The starting design was an antibody Fv, made of a heavy (HC) and a light (LC) variable domain, modelled against a bacterial cytoplasmic protein.

Target sequence: MPTQPLDPLTAREHTSRHRDALEASALCGCFYCLTTFPPTEIQEWWDDETTAVCPHCGVDAIIGDSVVALTPEFLKAMQAYWFQD

Starting design: VH: EVQLQESGPSLVKPSQTLSLTCSVTGDSVSRYGWSWIRKFPGNKLEYMGYIISSGRTYYHPSLKSRISITRDTSKNQYYLQLNSVTTEDTATYYCARLYLAYWGQGTSVTVSS VL: DIVLTQSPATLSVTPGDSVSLSCRASQSVKDLLHWYQQKSHESPRLLIKYVSESFSGIPSRFSGSGSGTDFTLSINSVETEDFGMYFCQQNRGMIWTFGGGTKLEIK

This is the structural model for those sequences.
């Protein structure tokens, strides 16, 4: 399991076409609405079933804990970089 | 393969409610998020809003007071309701899957006295 | 609202020409910028997602580039079936918006 944080730009490669990484995760997080959930809550995929849609807000902004230390601080940093600043 | 088809009136009078239906085949309406988009005369596209698989809805702020998106899983359909229309709501209306990879053909709606 | 400004409004070309279509955002959209094509009497179709990622089944002559506020859709060797409208779309802001479009026409 990764123990080091990723910066928001480097983390980008894990936020799409990422089905294998999400299914290998114990917990996923949406960095648009800041919710966390197990990968089994993901009902919708797009882009040839490779990119997950957030089950809570509908934005394709999900990352799993198989690739990052999934903390509230990390999710907030991702939200700020990708959606706010 | 997913197919979407819009249906509803082609002419609506000002102050009335525009009601459109999107019929979905090839996928379950309950499994995915679904969008409404419109194209005005002059080719301007506007994302109106969407409904996600949980049933929660999200609307363009300028439309929030008059728009409703709903679905009926037994008919495999979802709907647009736009209240208090004006001539500025004249457009071609499209239903689409949330991430716009699949669109319907579009249905032309004129709002006129 | 994030405004997307596309230029030129109309681009007249001969089949076989290579062209570039511009989309500029009023504020940074990072890489959350997508391209659609709409031919006459058809619904829009997704061409390019996230600036440069080709959608499934899209011909390789379509490519995208750019970042932040300045984006380009390139068509290498335009074919007759490519004529129509092209729109950029962003989903970074709270309100998802489209550009005003570029019409690609023959001649």

All structures and outcomes here were computed, and none was confirmed by experiment. Numbering runs sequentially along each chain, with binder residues marked HC or LC and unmarked residues belonging to the target.

At the outset, HC Tyr99 in CDR-H3 lay against target Trp46, Val53 and the stretch from Gly58 to Asp60. CDR-H1 met Glu44, while CDR-H2 held His56 and Cys57. The light chain surrounded Trp46, reached the aromatic run of Tyr81, Trp82 and Phe83, and formed salt bridges to Arg12, Arg17, Asp47 and Asp85. Each candidate was built on the best design so far, called the parent sequence.

The first candidate, LC p.Met94Lys, was predicted to be about as good a binder as the parent sequence. Methionine at this CDR-L3 position only grazed target Tyr32, and lysine did the same, so there was apparently little to gain or lose. The swap was not kept.

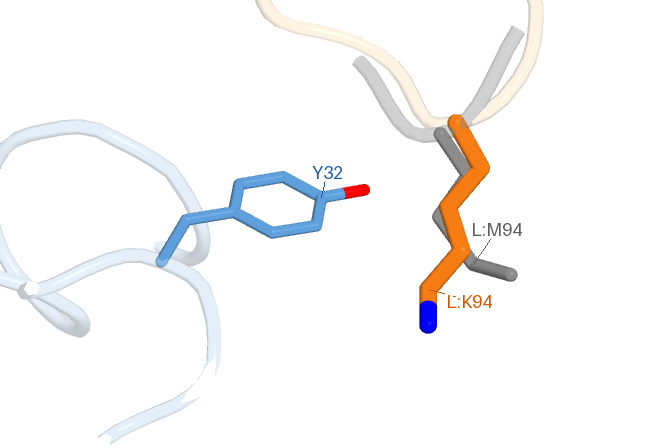
LC p.Met94Lys is shown with the old side chain in gray, the new one in orange and target Tyr32 in blue. These views use one predicted model apiece and draw its polar contacts as dashes; a bond that most other predictions lack is treated as absent in the text.

When HC p.Arg97Tyr was put into the binder, predicted affinity held. The CDR-H3 arginine had hydrogen-bonded to the backbone of Trp45, whereas tyrosine found no lasting partner. Nearby, HC Leu98 moved its packing from Gly58 to Trp46, which may have offset the loss. The parent sequence stayed as it was.

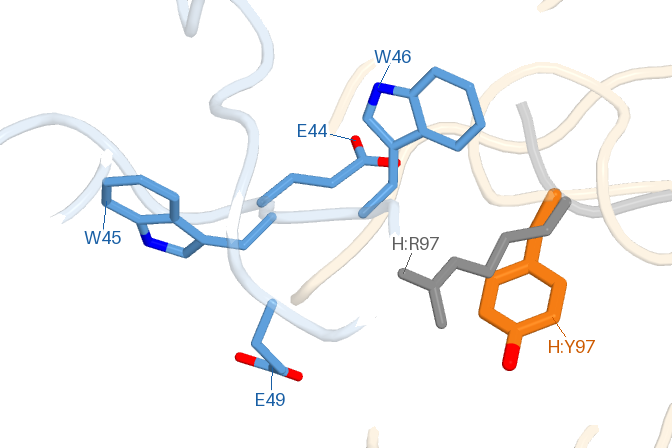
HC p.Arg97Tyr is shown with target Glu44, Trp45, Trp46 and Glu49.

LC p.Asn91Thr rendered the binder more potent in the prediction. Asparagine in CDR-L3 had brushed Asp60 and Phe83, and threonine brushed only Phe83. Elsewhere, LC Lys30 gained a hydrogen bond to the Tyr81 backbone and LC Tyr50 left Arg12. Any benefit was probably indirect, with the branched threonine adjusting how neighbouring loops sat. This candidate became the parent sequence.

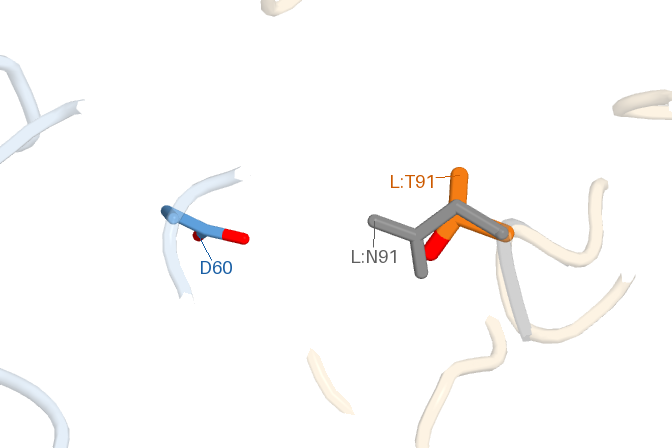
LC p.Asn91Thr is shown with target Asp60.

For LC p.Asp31Tyr, the computed call was worse. The CDR-L1 aspartate had formed a salt bridge with Arg12 and rested against Trp82. Tyrosine touched both but could not pair with the arginine's charge. That loss seemed to outweigh new hydrogen bonds from the CDR-L2 backbone to Arg12 and Arg17, and the swap was dropped.

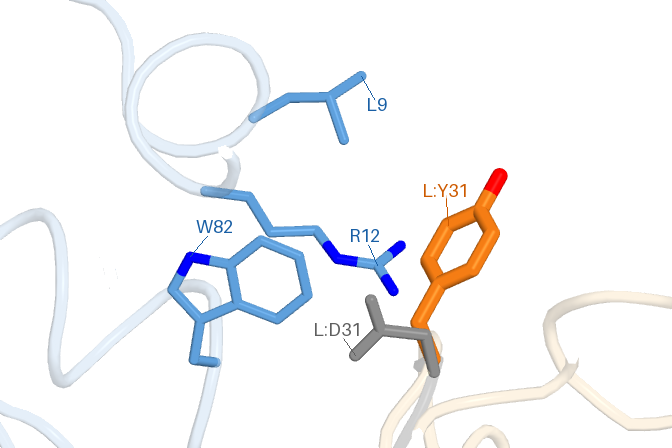
LC p.Asp31Tyr is shown with target Leu9, Arg12 and Trp82.

Next evaluated was HC p.Arg31Tyr/HC p.Leu98His/LC p.Glu53Gln, and the candidate was predicted to bind about as tightly as the parent sequence. HC position 31 remained at the fringe of Gln43 and Glu44. HC His98 replaced leucine's packing against Gly58 with a hydrogen bond to its backbone. LC Gln53 gave up a salt bridge to Arg17 but also removed a negative charge from beside Asp47. Gains and losses may have cancelled, and none of these swaps was retained.

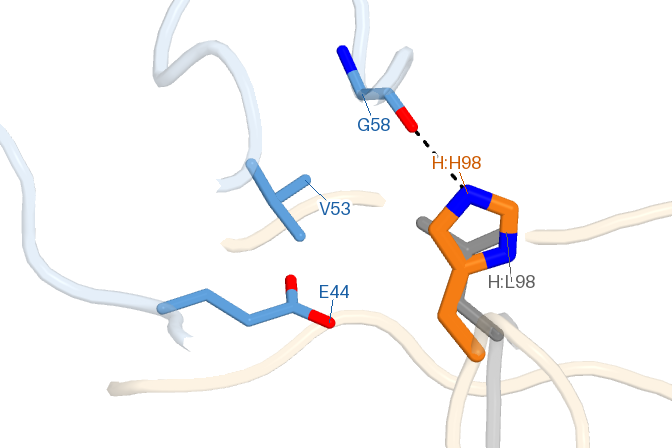
HC p.Leu98His is shown with target Glu44, Val53 and Gly58.

The HC p.Tyr99Pro variant was modelled as a better binder than the parent sequence. Tyrosine had covered Trp46, Val53, Val59 and Asp60 and hydrogen-bonded to the backbones of Gly58 and Asp60. Proline kept only the packing against Trp46 and Val59, and the antibody shifted on the target. HC Tyr32 moved from Glu44 onto Val53 and Cys54, while hydrogen bonds from HC Gly33 to Glu44 and HC Tyr50 to Cys57 disappeared, and HC Asp27 came near the similarly charged Glu44.

The lost contacts alone would have suggested a setback. A plausible reading is that the compact, rigid proline allowed a better overall fit. The swap was carried forward.

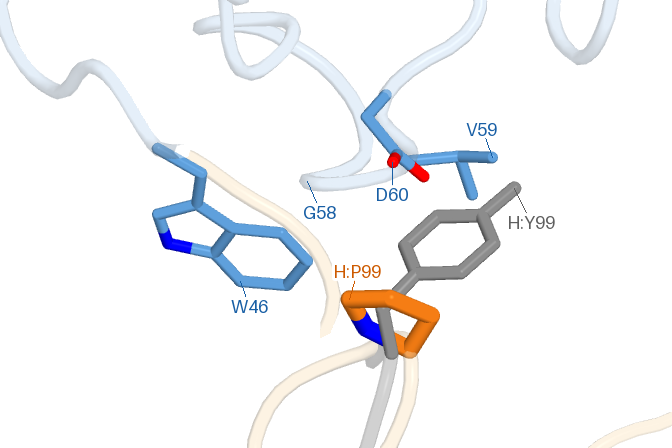
HC p.Tyr99Pro is shown with target Trp46, Gly58, Val59 and Asp60, the old binder laid onto the new pose.

With LC p.Met94Lys placed in this new parent sequence, expected affinity stayed about level. Methionine now rested against target Tyr32, while lysine only skimmed Phe83 and Asp85. Hydrogen bonds from LC Trp96 to target Tyr32 and from LC Lys30 to Tyr81 were also lost. The contacts did not explain why this cost so little, and methionine stayed.

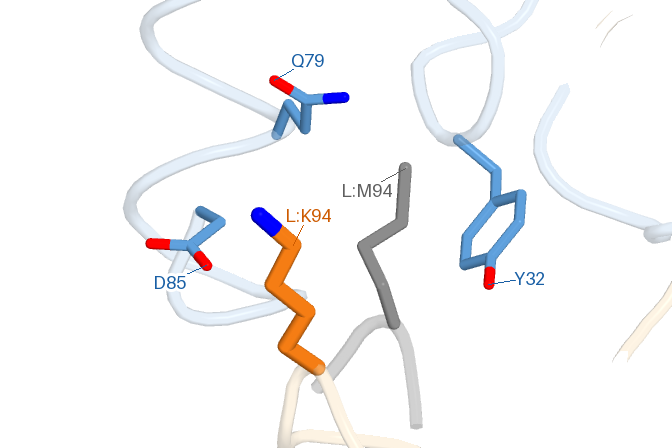
LC p.Met94Lys is shown with target Tyr32, Gln79 and Asp85.

HC p.Arg31Ser/LC p.Phe55Met/LC p.Gly93Lys made the binder more potent, as computed. HC Ser31 surrendered arginine's hydrogen bond to Gln43, and LC Met55 took over phenylalanine's nonpolar contact with Trp46. LC Lys93 lay against Gln84, which glycine had hardly reached. Around it, LC Arg92 gained packing against Trp82, and LC Met94 left target Tyr32 to pair backbones with Gln84. HC Tyr102 also settled against Glu44. A closer fit of CDR-L3 along the target's C-terminal end may have helped, but no single swap could be credited. All three entered the parent sequence.

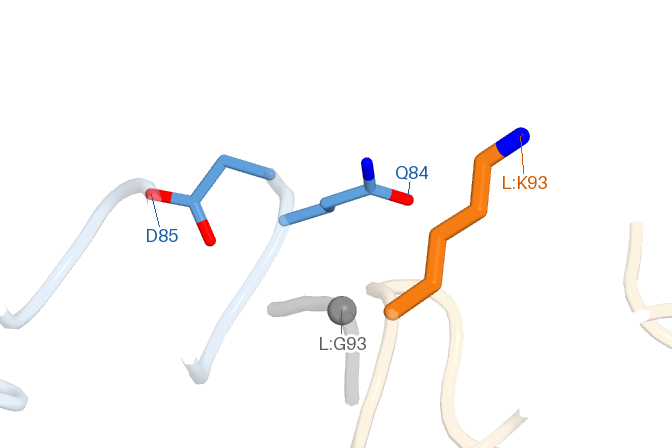
LC p.Gly93Lys is shown with target Gln84 and Asp85.

The prediction for HC p.Tyr32Met/HC p.Arg97Lys/LC p.Asp31Glu came out far worse. HC Met32 kept tyrosine's contacts with Pro55 and Gly58 but traded Val53 and Cys54 for the polar Gln43 and Glu44. The other swaps preserved their salt bridges, HC Lys97 with Glu44 and LC Glu31 with Arg12. However, HC Pro99 came away from Val59 and LC Leu32 from Trp82. Losing the aromatic ring was a possible cause, though the reshaped charged side chains could also have contributed. The candidate was set aside.

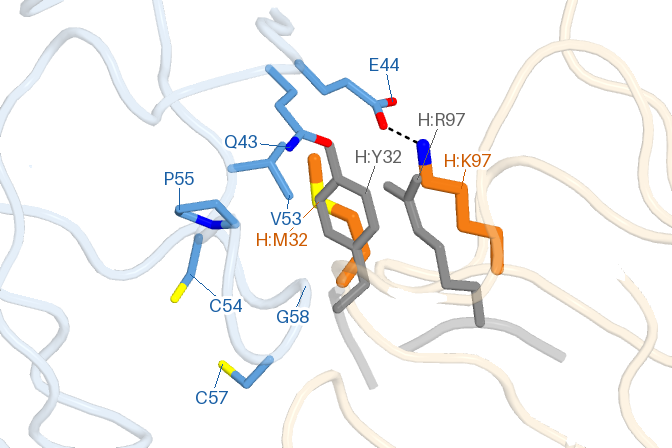
HC p.Tyr32Met/HC p.Arg97Lys is shown with target Gln43, Glu44, Val53, Cys54, Pro55 and Gly58.

HC p.Tyr58Leu was evaluated next, and its modelled binding was about as tight as that of the parent sequence. This CDR-H2 tyrosine had touched His56 and Cys57 in the starting design but by now had no stable contact, and neither did leucine. A position's role therefore had to be read from the current pose. The swap was not adopted.

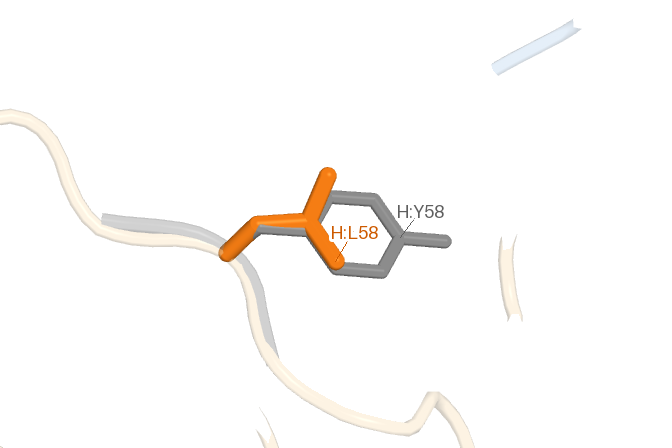
HC p.Tyr58Leu is shown with no target residue close enough to be drawn.

The HC p.Tyr32Arg/LC p.Leu32Lys/LC p.Tyr50Leu candidate was predicted to be a far worse binder than the parent sequence. HC Arg32 gained a salt bridge to Glu44 but lost tyrosine's packing across Val53, Cys54 and Pro55. LC Lys32 still met Trp82 and Phe83, though it brought a charge to a nonpolar contact. LC Leu50 lacked the hydroxyl to hydrogen-bond with Asp60 and scarcely reached it. Any of these could have hurt, and all were discarded.

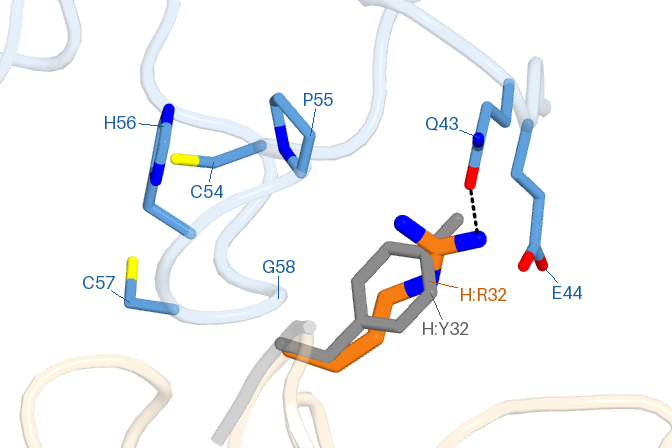
HC p.Tyr32Arg is shown with target Gln43, Glu44 and Cys54 through Gly58.

When HC p.Gly33Ala was introduced, predicted affinity fell sharply. The glycine backbone had hydrogen-bonded to the backbone of Cys57. Alanine touched Cys57 without that bond, and HC Ile52 lost its own contact there. The two main chains apparently approached so closely that even a methyl group wedged them apart. Glycine was retained.

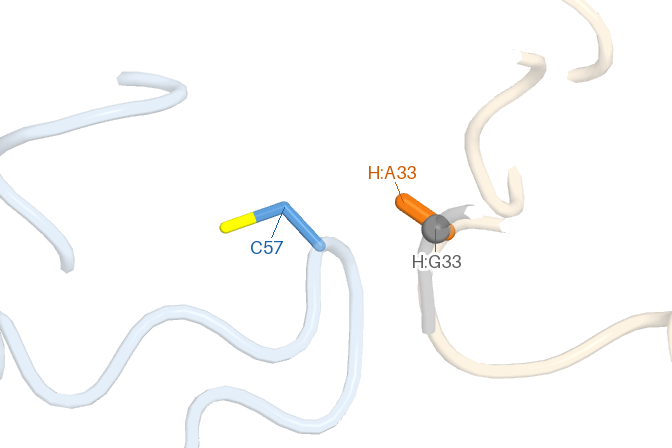
HC p.Gly33Ala is shown with target Cys57.

HC p.Ser53His/HC p.Arg56Trp/LC p.Arg92Trp left the binder far less potent in the prediction. The candidate could not be placed reliably on the target, so its new contacts were unknown. In the parent sequence, HC Ser53 had hydrogen-bonded to both the backbone and side chain of His56, LC Arg92 had bonded to the backbones of Tyr81, Trp82 and Gln84, and HC Arg56 had merely grazed Cys33. Bulky rings may have disrupted either polar network, but the cause remained uncertain. The parent sequence stood.

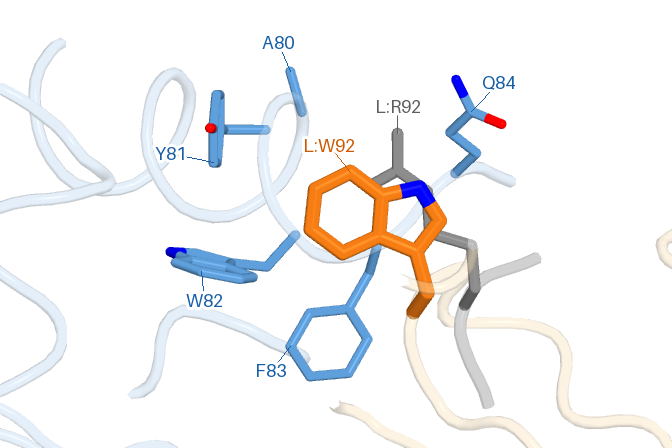
LC p.Arg92Trp is shown with target Ala80 through Gln84, the variant laid onto the earlier design's pose.

For LC p.Met94Phe, the computed verdict was worse. Both residues made the same main-chain hydrogen bond with Gln84, so the contacts did not explain the decline. Flexible lysine had been tolerated here in earlier parent sequences, hinting that a rigid ring was harder to accommodate. The swap was dropped.

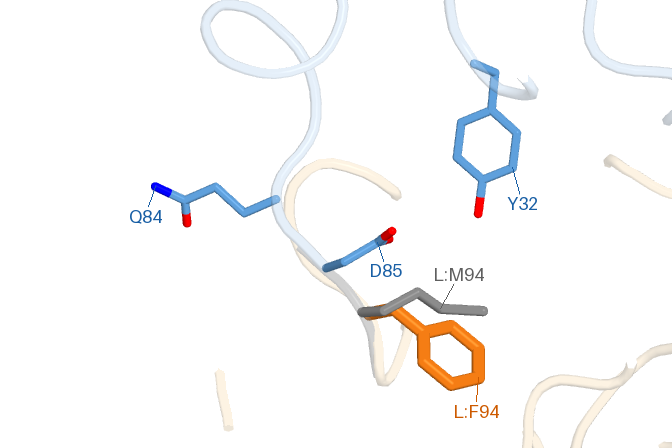
LC p.Met94Phe is shown with target Tyr32, Gln84 and Asp85.

LC p.Asp31Tyr was evaluated on the current parent sequence, and the candidate was predicted to bind more loosely. Tyrosine again replaced the Arg12 salt bridge with packing against Arg12 and Trp82, and HC Tyr102 lost its packing against Glu44. The same result before and after the pose shift strengthened the inference that the charge pair mattered. Aspartate stayed.

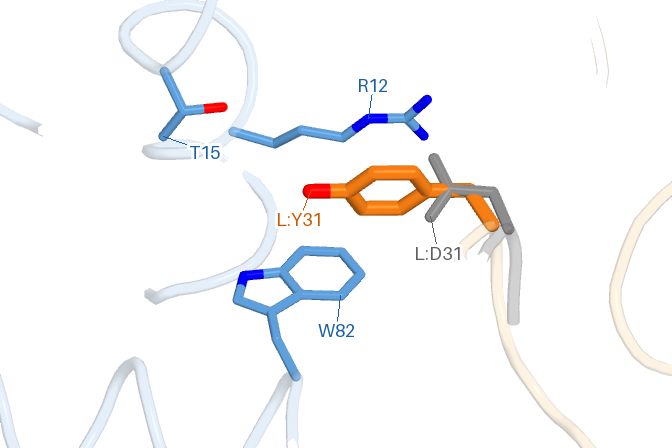
LC p.Asp31Tyr is shown with target Arg12, Thr15 and Trp82.

The best design overall carried HC p.Arg31Ser/HC p.Tyr99Pro/LC p.Phe55Met/LC p.Asn91Thr/LC p.Gly93Lys. It was predicted to bind far better than the starting design, and its interface was modelled with confidence.

Final design: VH: EVQLQESGPSLVKPSQTLSLTCSVTGDSVSSYGWSWIRKFPGNKLEYMGYIISSGRTYYHPSLKSRISITRDTSKNQYYLQLNSVTTEDTATYYCARLPLAYWGQGTSVTVSS VL: DIVLTQSPATLSVTPGDSVSLSCRASQSVKDLLHWYQQKSHESPRLLIKYVSESMSGIPSRFSGSGSGTDFTLSINSVETEDFGMYFCQQTRKMIWTFGGGTKLEIK

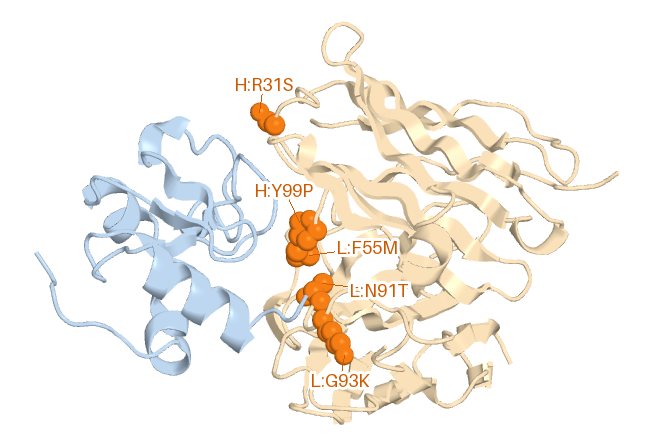
The whole final complex is shown with the target in pale blue, the binder in pale orange and the side chains that differ from the start as orange spheres.

Along the target's Val53 to Gly58 loop, the predictions favored close backbone pairing, supplied by HC Tyr32, HC Gly33 and HC Ser53. The case for glycine was the clearest, while the aromatic ring and the small serine were replaced only alongside other swaps. Against Trp46 and Val59, compact HC Pro99 was preferred to tyrosine, with HC Ala101, LC Lys49 and LC Met55 also enclosing Trp46.

The favored design matched the target's charges with acidic LC Asp31 at Arg12, basic HC Arg97 at Glu44, and LC Lys49 at Asp47 and Asp60, where LC Tyr50 added a hydrogen bond to Asp60. It met the Tyr81 to Gln84 segment with nonpolar LC Leu32 and the long side chains of LC Lys30, LC Arg92 and LC Lys93, with threonine preferred to asparagine at LC position 91. The predictions argued against adding even a methyl at HC Gly33, trading the Arg12 salt bridge for aromatic packing, placing phenylalanine at LC position 94 and, less certainly, crowding the polar contacts of CDR-H2 and CDR-L3 with large rings.